Nanobody swaps against a STAS domain

The target is a STAS domain-containing protein from Bacteroidota, and the sequence used may be just one domain of it. The binding site covers its N-terminal strand and the end of a nearby helix, with the loop that follows.

Target sequence: MLEIEEFTKQDKLSLLFSGDLSVANTSEHQQQLLKAASKISHVHVKVANVENMDLSFLQLLFAWAQSMKRSGKNLTFDFLLGQEFERIFDESGFRQVFS

Starting nanobody: QVQLQESGGGLVQAGGSLRLSCAASGRTSSTTAMGWFRQAPGKEREFVAAVRWSDGRTYNADSVKGRFTISRDNAKNTVSLQMNSLKPEDTAVYYCAASQVYTDDEDLYDYWGQGTQVTVSS

Computed backbone of the complex, before any changes:
Amino acid sequence: MLEIEEFTKQDKLSLLFSGDLSVANTSEHQQQLLKAASKISHVHVKVANVENMDLSFLQLLFAWAQSMKRSGKNLTFDFLLGQEFERIFDESGFRQVFS
Amino acid sequence: QVQLQESGGGLVQAGGSLRLSCAASGRTSSTTAMGWFRQAPGKEREFVAAVRWSDGRTYNADSVKGRFTISRDNAKNTVSLQMNSLKPEDTAVYYCAASQVYTDDEDLYDYWGQGTQVTVSS
Repeated sequence: MLEIEEFTKQDKLSLLFSGDLSVANTSEHQQQLLKAASKISHVHVKVANVENMDLSFLQLLFAWAQSMKRSGKNLTFDFLLGQEFERIFDESGFRQVFS
Repeated sequence: QVQLQESGGGLVQAGGSLRLSCAASGRTSSTTAMGWFRQAPGKEREFVAAVRWSDGRTYNADSVKGRFTISRDNAKNTVSLQMNSLKPEDTAVYYCAASQVYTDDEDLYDYWGQGTQVTVSS
């Protein structure tokens, strides 16, 4: 699940990813990310309450984050993963990419 | 398609209260948020308040904070705006709107009601 909030007065875009973050939902997440407005400078991404996560999600998030950085956005990430998914996140090398 | 119908507008004395309601027919799971906007004569339309459907979280414009309360009734597919301590400057046409994003940006609201007049006399 991806929930998007955008408050222009706060110059802030917030994304919350939760639940099943796998290839099964990648197309939906991509479509939702395309709707994020470009009027803001600060983007905060939180990943929490994860029920499933695979490399397709991490690759989508990385590609999107690179596009935002090229557009001049300031991104911050907060990964609140359970022990099982912390290992996948560390072994894939993506923790360094999002730090 | 989401169809929105406002009700509850009218004439009220300054310091009084009014409750607006918005019926949302055809709302789907893609509707993340609903909000209220207002437009006074000769002014641009401005954000008033928004509510997120999933958890009822709310966000108010500073000009109405502490006086107006947005709420939603998931069972009835309605959004309400409780307006207290009304001032003449609150006089406007109030619009209900729906969005796929929880936001104060009117450009991201895809569906709009016809509006309801609120007039606050001194």

Residues are numbered sequentially along each chain, not by an antibody scheme. Every structure and every change in binding described here is computed, and none has been checked by measurement.

At the start, the binder's CDR3 pairs backbone to backbone with target Ile4 and Glu6, while CDR2 faces target Glu3, Glu5 and Phe7. Each variant is built on and compared with the reference, the best design so far. Swaps always refer to the binder.

In what direction, if any, would T103V move binding to the target?

Result: Sharply downward, by prediction. Thr103 in CDR3 rests against target Glu6 and hydrogen-bonds to its backbone, whereas the valine variant cannot be placed reliably on the target. Valine has nearly the same shape but no hydroxyl, so that hydrogen bond probably matters. The reference stays.

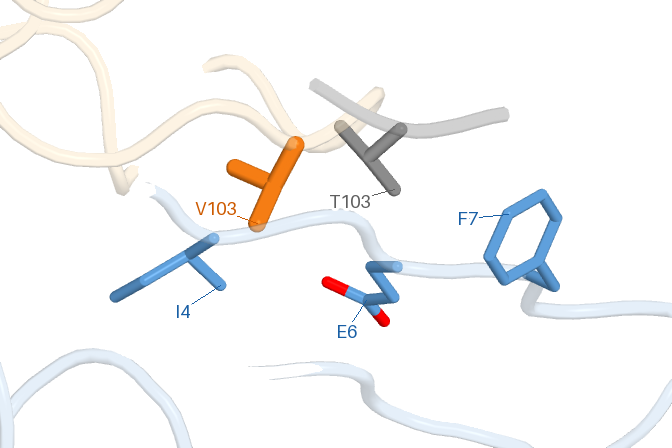
T103V near target Ile4, Glu6 and Phe7, with the old side chain gray, the new one orange and target residues blue. Here and below, any dashes link polar atoms that lie close in one sampled model; the text goes by what most predictions agree on, which may be fewer bonds.

What is your best estimate: does S54R+V101I+Y102F strengthen, weaken or preserve binding?

Result: Strengthens, by this estimate. In CDR2, Arg54 replaces serine's hydrogen bond to target Glu3 with a salt bridge. In CDR3, the larger Ile101 keeps touching target Ile4 and also reaches Lys35, while Phe102 retains tyrosine's backbone pairing and its contact with target Glu5 and Phe7. Binder Asp104 gains a backbone bond to target Glu6, though framework Asp62 loses its salt bridge to target Lys9. No swap can be credited alone, and all three enter the reference.

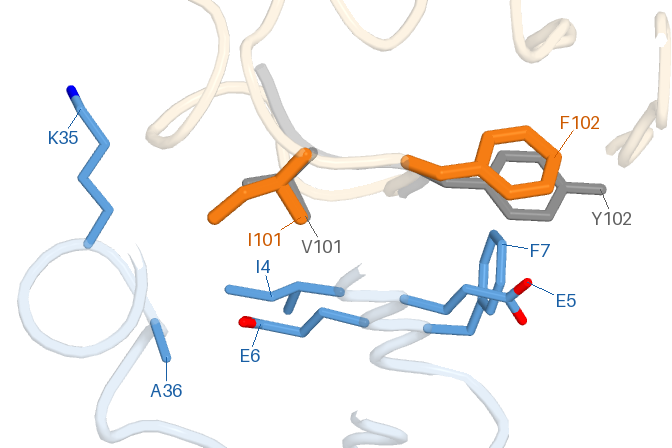
Y102F and V101I near target Ile4, Glu5, Glu6, Phe7 and Lys35.

Would ordering T32L give you a better binder?

Result: No, a predicted equivalent. Neither threonine nor leucine at this CDR1 position makes lasting contact with the target, which may explain the indifference. The swap is not kept.

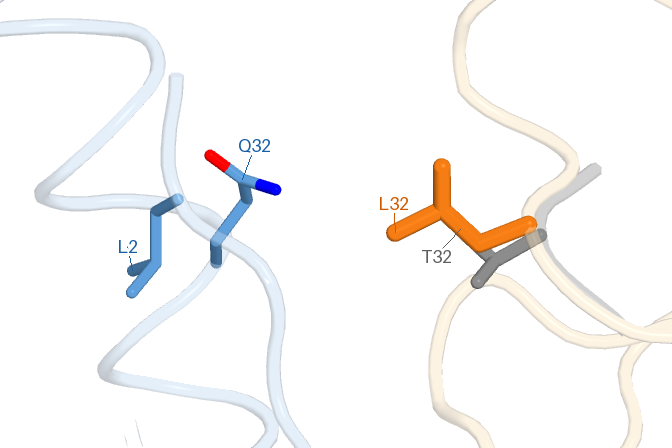
T32L near target Leu2 and Gln32.

Does R52G+Y59W+I101L damage binding?

Result: It does; predicted binding suffers badly, and no dependable complex emerges. In the reference, Arg52 in CDR2 bridges to target Glu3 and Glu5, Tyr59 leans on target Phe7, and Ile101 touches target Ile4 and Lys35. Glycine removes a positive charge from an acidic patch, a plausible cause, although the two reshaped side chains may contribute. The reference stands.

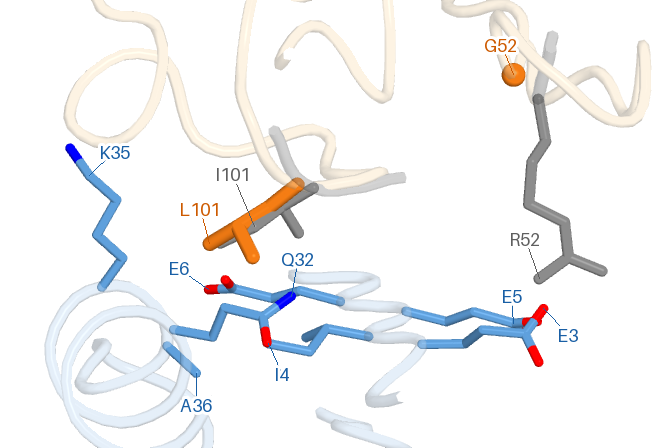
I101L and R52G near target Glu3, Ile4, Glu5 and Lys35.

If you tried D107E+D110N, what outcome would you anticipate?

Result: A predicted decline. In CDR3, Asp107 forms a salt bridge with target Lys39, which the longer Glu107 only grazes. Asn110 loses aspartate's marginal contact with target Lys35, and binder Asp105 stops resting against target Lys39. Weaker attraction to these lysines may be the cost. Neither swap is kept.

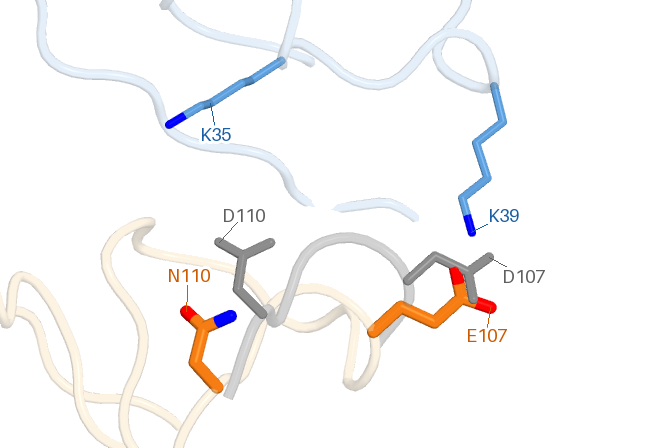
D107E and D110N near target Lys35 and Lys39.

Which way, if any, would Y59M+D104T+D107E move binding?

Result: Far downward in the prediction, with no trustworthy placement. Asp104 in CDR3 normally hydrogen-bonds to target Thr8 and to the backbone of Thr8 and Lys9. A carboxylate suits the exposed backbone amides at the start of a helix, and threonine may substitute poorly. However, the Tyr59 ring and the Asp107 salt bridge are altered too, so the blame is unassigned. The variant is dropped.

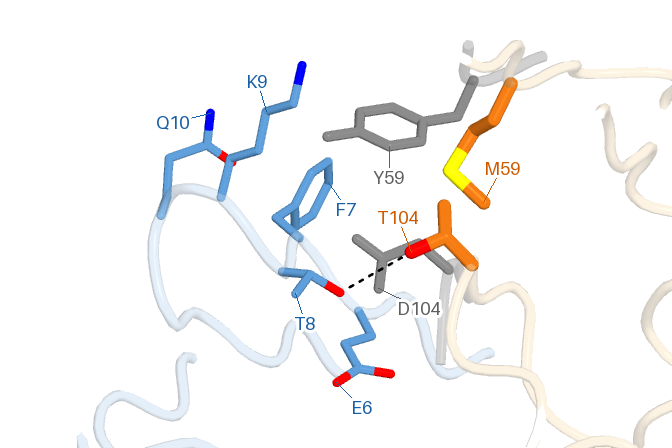
D104T and Y59M near target Phe7, Thr8, Lys9 and Gln10.

By your estimate, does I101M+D104S+D110E strengthen, weaken or preserve binding?

Result: Weakens it greatly, by this estimate, and the binder's position becomes uncertain. Flexible methionine replaces the branched Ile101 against target Ile4, and Glu110 lengthens a residue at the fringe. Serine again removes the Asp104 carboxylate, which strengthens suspicion of that loss without isolating it. The reference is unchanged.

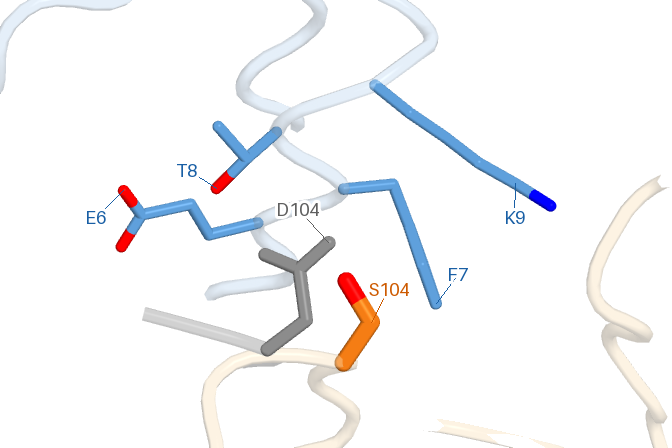
D104S near target Glu6, Phe7, Thr8 and Lys9.

Would R57Q+Y59N+T103V be a better binder to order?

Result: No, a much worse one by prediction, lacking a credible binding arrangement. Gln57 in CDR2 cannot reproduce arginine's salt bridge to target Glu5, and Asn59 has no ring to lay against target Phe7. T103V is already very costly alone in the starting design, so little can be learned about its companions. None is kept.

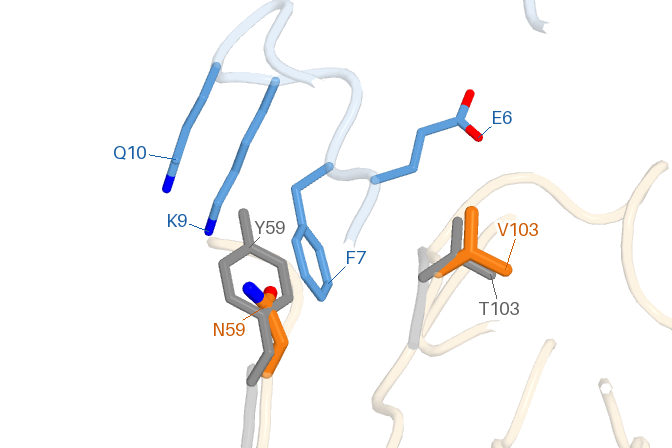
Y59N and T103V near target Glu6, Phe7 and Lys9.

Is binding damaged by Y59P+F102Y+L108F?

Result: It is; modelled binding suffers severely, and no reliable complex forms. Proline removes the ring facing target Phe7 and may distort the binder's backbone. Phe108 adds bulk in CDR3 where leucine only brushes target Glu6 and Lys35. Tyr102 is accommodated in the starting design, making it the least likely culprit. The reference stays.

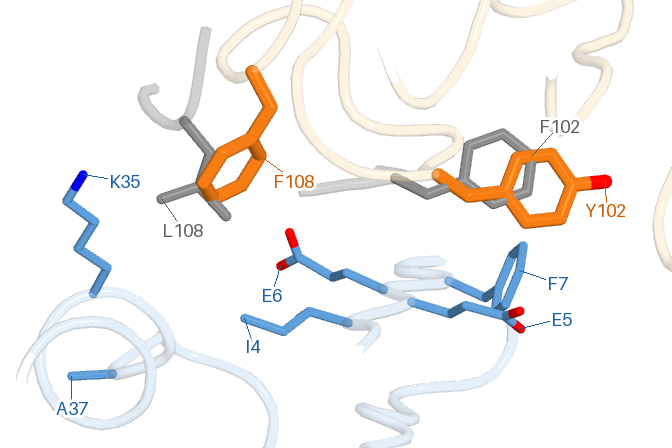
F102Y and L108F near target Glu5, Glu6, Phe7 and Lys35.

What would you anticipate from T32L+Q100E+L108R?

Result: A predicted improvement. In CDR3, Glu100 turns glutamine's hydrogen bond with target Lys35 into a salt bridge. Arg108 reaches much further than leucine, bridging to target Glu6 and hydrogen-bonding to the backbone of Lys35 and Ala37. Meanwhile, binder Ile101 loses target Lys35, and binder Asp105 loses target Lys39. Leu32 still makes no lasting contact and is neutral alone, so the charged pair probably supplies the gain. All three join the reference.

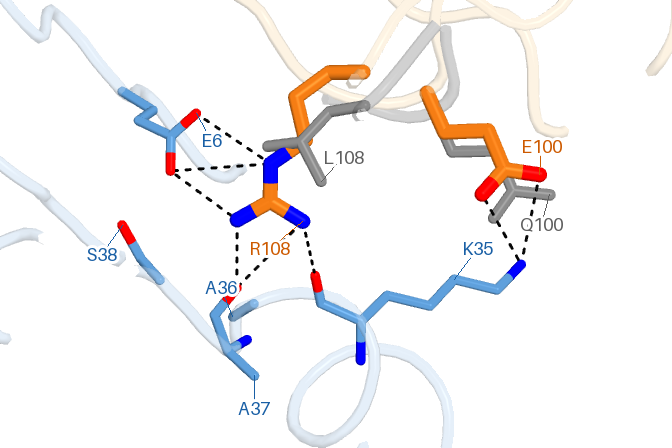
L108R and Q100E near target Glu6, Lys35 and Ala37.

In what direction, if any, would R57S+F102W+R108Y shift binding?

Result: Steeply downward, as computed, with no convincing placement. The variant gives up the charges that pair Arg57 with target Glu5 and Arg108 with target Glu6. Tryptophan may also crowd the space Phe102 fills beside target Glu5 and Phe7. Any of these could contribute, and none is kept.

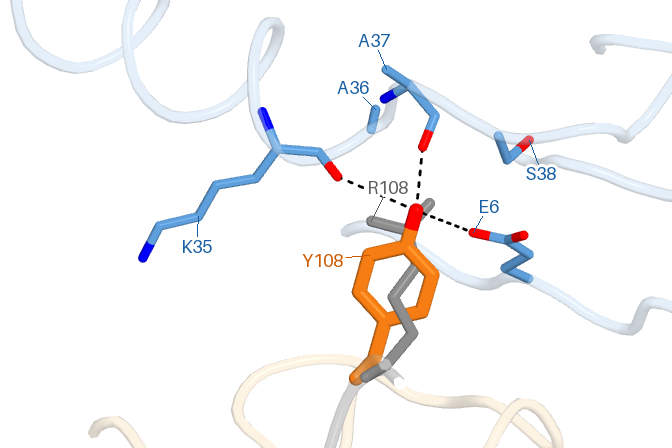
R108Y near target Glu6, Lys35, Ala37 and Ser38.

Would you estimate that R52K strengthens, weakens or preserves binding?

Result: Strengthens, by this estimate. In the current reference, Arg52 bridges only to target Glu3, whereas Lys52 engages both Glu3 and Glu5. The charge is the same, so lysine's compact tip probably fits better between the carboxylates. This variant becomes the reference.

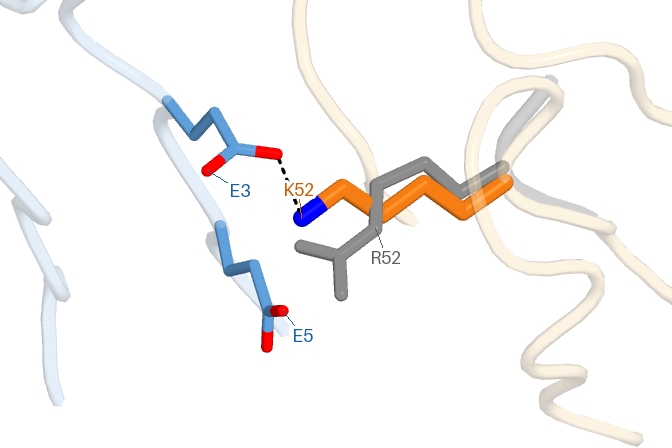
R52K near target Glu3 and Glu5.

Would ordering K52Q+F102L+R108M get you a better binder?

Result: No, the prediction is a far worse binder that cannot be docked with confidence. Gln52 and Met108 remove positive charges facing target Glu3, Glu5 and Glu6, and Leu102 removes the ring beside target Phe7. Both charge pairing and close fit probably suffer. The reference stands.

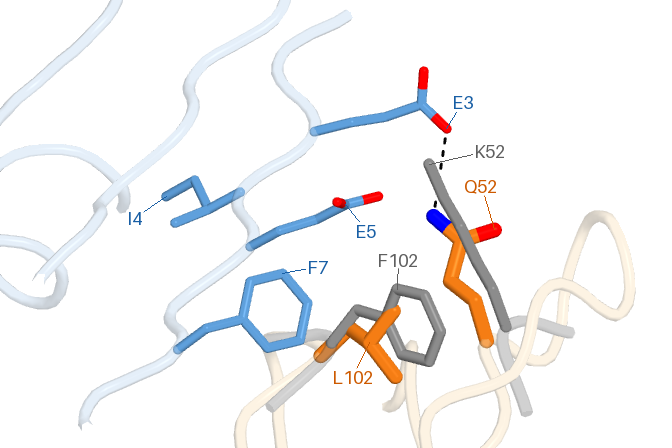
F102L and K52Q near target Glu3, Ile4, Glu5 and Phe7.

Does R54Q+Y59W harm binding?

Result: It does; predicted binding suffers. Arg54 lies against target Met1 and bridges to Glu3, but Gln54 makes only faint contact with Glu3. Trp59 keeps target Phe7 and adds Gln10, while binder Asp104 no longer sits snugly against target Thr8. The lost salt bridge is a likely cause, though the larger ring may share the blame. Neither swap is kept.

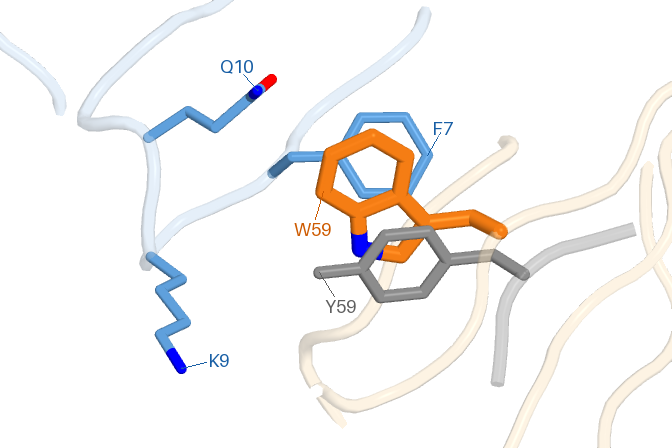
Y59W near target Phe7, Lys9 and Gln10.

If you made K52Y+R54G+T103L, what would you anticipate?

Result: A large predicted decline, with the binding mode left uncertain. Tyr52 and Gly54 strip positive charge from the patch formed by target Glu3 and Glu5. Leu103, like valine, lacks the hydroxyl to bond with the backbone of target Glu6. Either loss might suffice, and the variant is dropped.

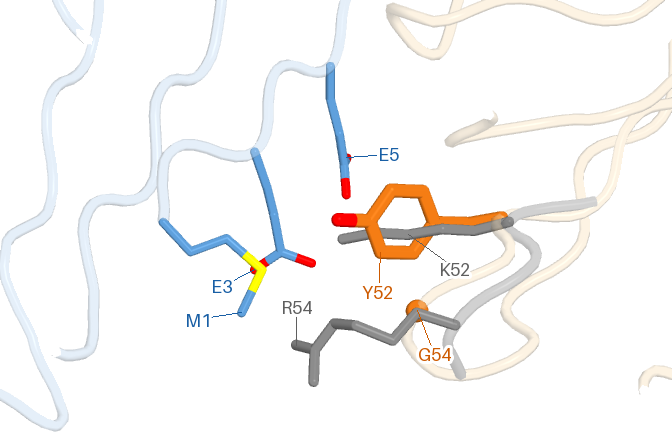
K52Y and R54G near target Met1, Glu3 and Glu5, with the variant overlaid on the reference's pose.

Which way, if any, would D107E alone move binding?

Result: Neither way; predicted binding stays about level. Asp107 no longer has lasting target contact in this reference, and Glu107 makes none either. Its earlier bridge to target Lys39 is already gone, so the outcome may not hold for earlier designs. Asp107 stays.

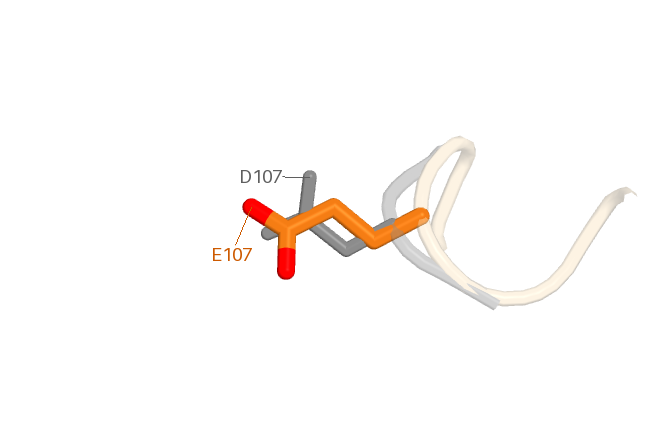
D107E, with no target residue near enough to be drawn.

What is your estimate for K52H+T103D: stronger, weaker or preserved binding?

Result: Much weaker, by this estimate. His52 touches and hydrogen-bonds to target Glu5 but loses lysine's salt bridges. Asp103 trades the backbone bond to target Glu6 for bonds to Thr8, placing its negative charge beside Glu6. Binder Asp104 loses some of its hold on Thr8, perhaps through competition. At target Glu3, binder Arg57 takes over the bridge from Arg54, and binder Asp55 comes unfavorably close. Poorer charge matching seems the likely explanation, and the reference stays.

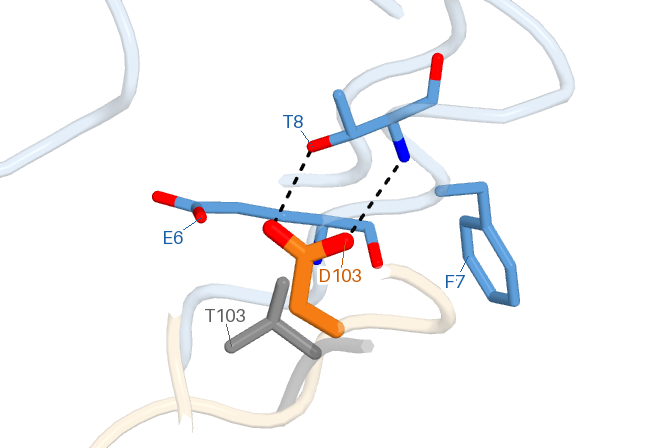
T103D near target Glu6, Phe7 and Thr8.

Would ordering W53L+D105N give you a better binder?

Result: Yes, a better binder by prediction. Asp105 in CDR3 holds a negative charge near target Glu6, whereas neutral Asn105 hydrogen-bonds to Glu6 and rests against Thr8. Relieving that repulsion probably helps. Position 53 in CDR2 has no lasting target contact with either side chain, although an indirect effect remains possible. Both swaps are kept.

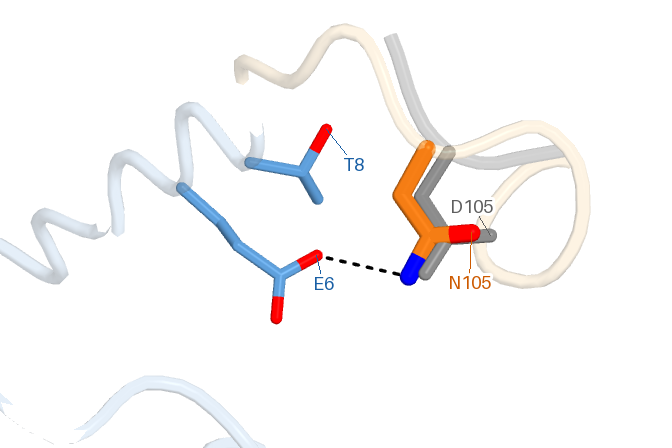
D105N near target Glu6 and Thr8.

This last variant is the best overall and is predicted to bind far better than the start, with a confidently modelled interface. It carries T32L+R52K+W53L+S54R+Q100E+V101I+Y102F+D105N+L108R, and its Leu32 now touches target Glu3.

Final nanobody: QVQLQESGGGLVQAGGSLRLSCAASGRTSSTLAMGWFRQAPGKEREFVAAVKLRDGRTYNADSVKGRFTISRDNAKNTVSLQMNSLKPEDTAVYYCAASEIFTDNEDRYDYWGQGTQVTVSS

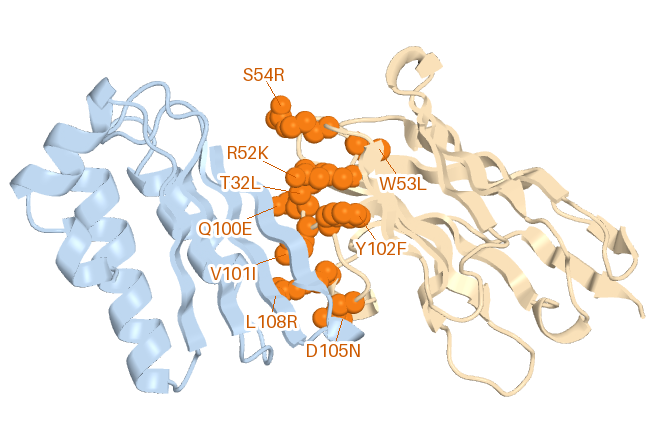
The whole final complex, with the target pale blue, the binder pale orange and side chains that differ from the start as orange spheres.

For this target, the predictions favor a CDR3 paired along the exposed strand. Binder Ile101 supplies a hydrophobic contact with target Ile4, and Phe102 a ring beside target Glu5 and Phe7, with Tyr59 also meeting Phe7. Thr103 offers a hydroxyl to target Glu6, and Asp104 a carboxylate to the helix start at target Thr8 and Lys9.

Around that core, they favor matched charges: binder Lys52, Arg54 and Arg57 for target Glu3 and Glu5, Arg108 and neutral Asn105 for target Glu6, and Glu100 for target Lys35. They argue against removing those positive charges, putting acidic side chains at 103 or 105, or replacing Thr103 or Asp104. Most of these preferences rest on combined swaps, and only the cost of T103V and the benefit of R52K are predicted in isolation.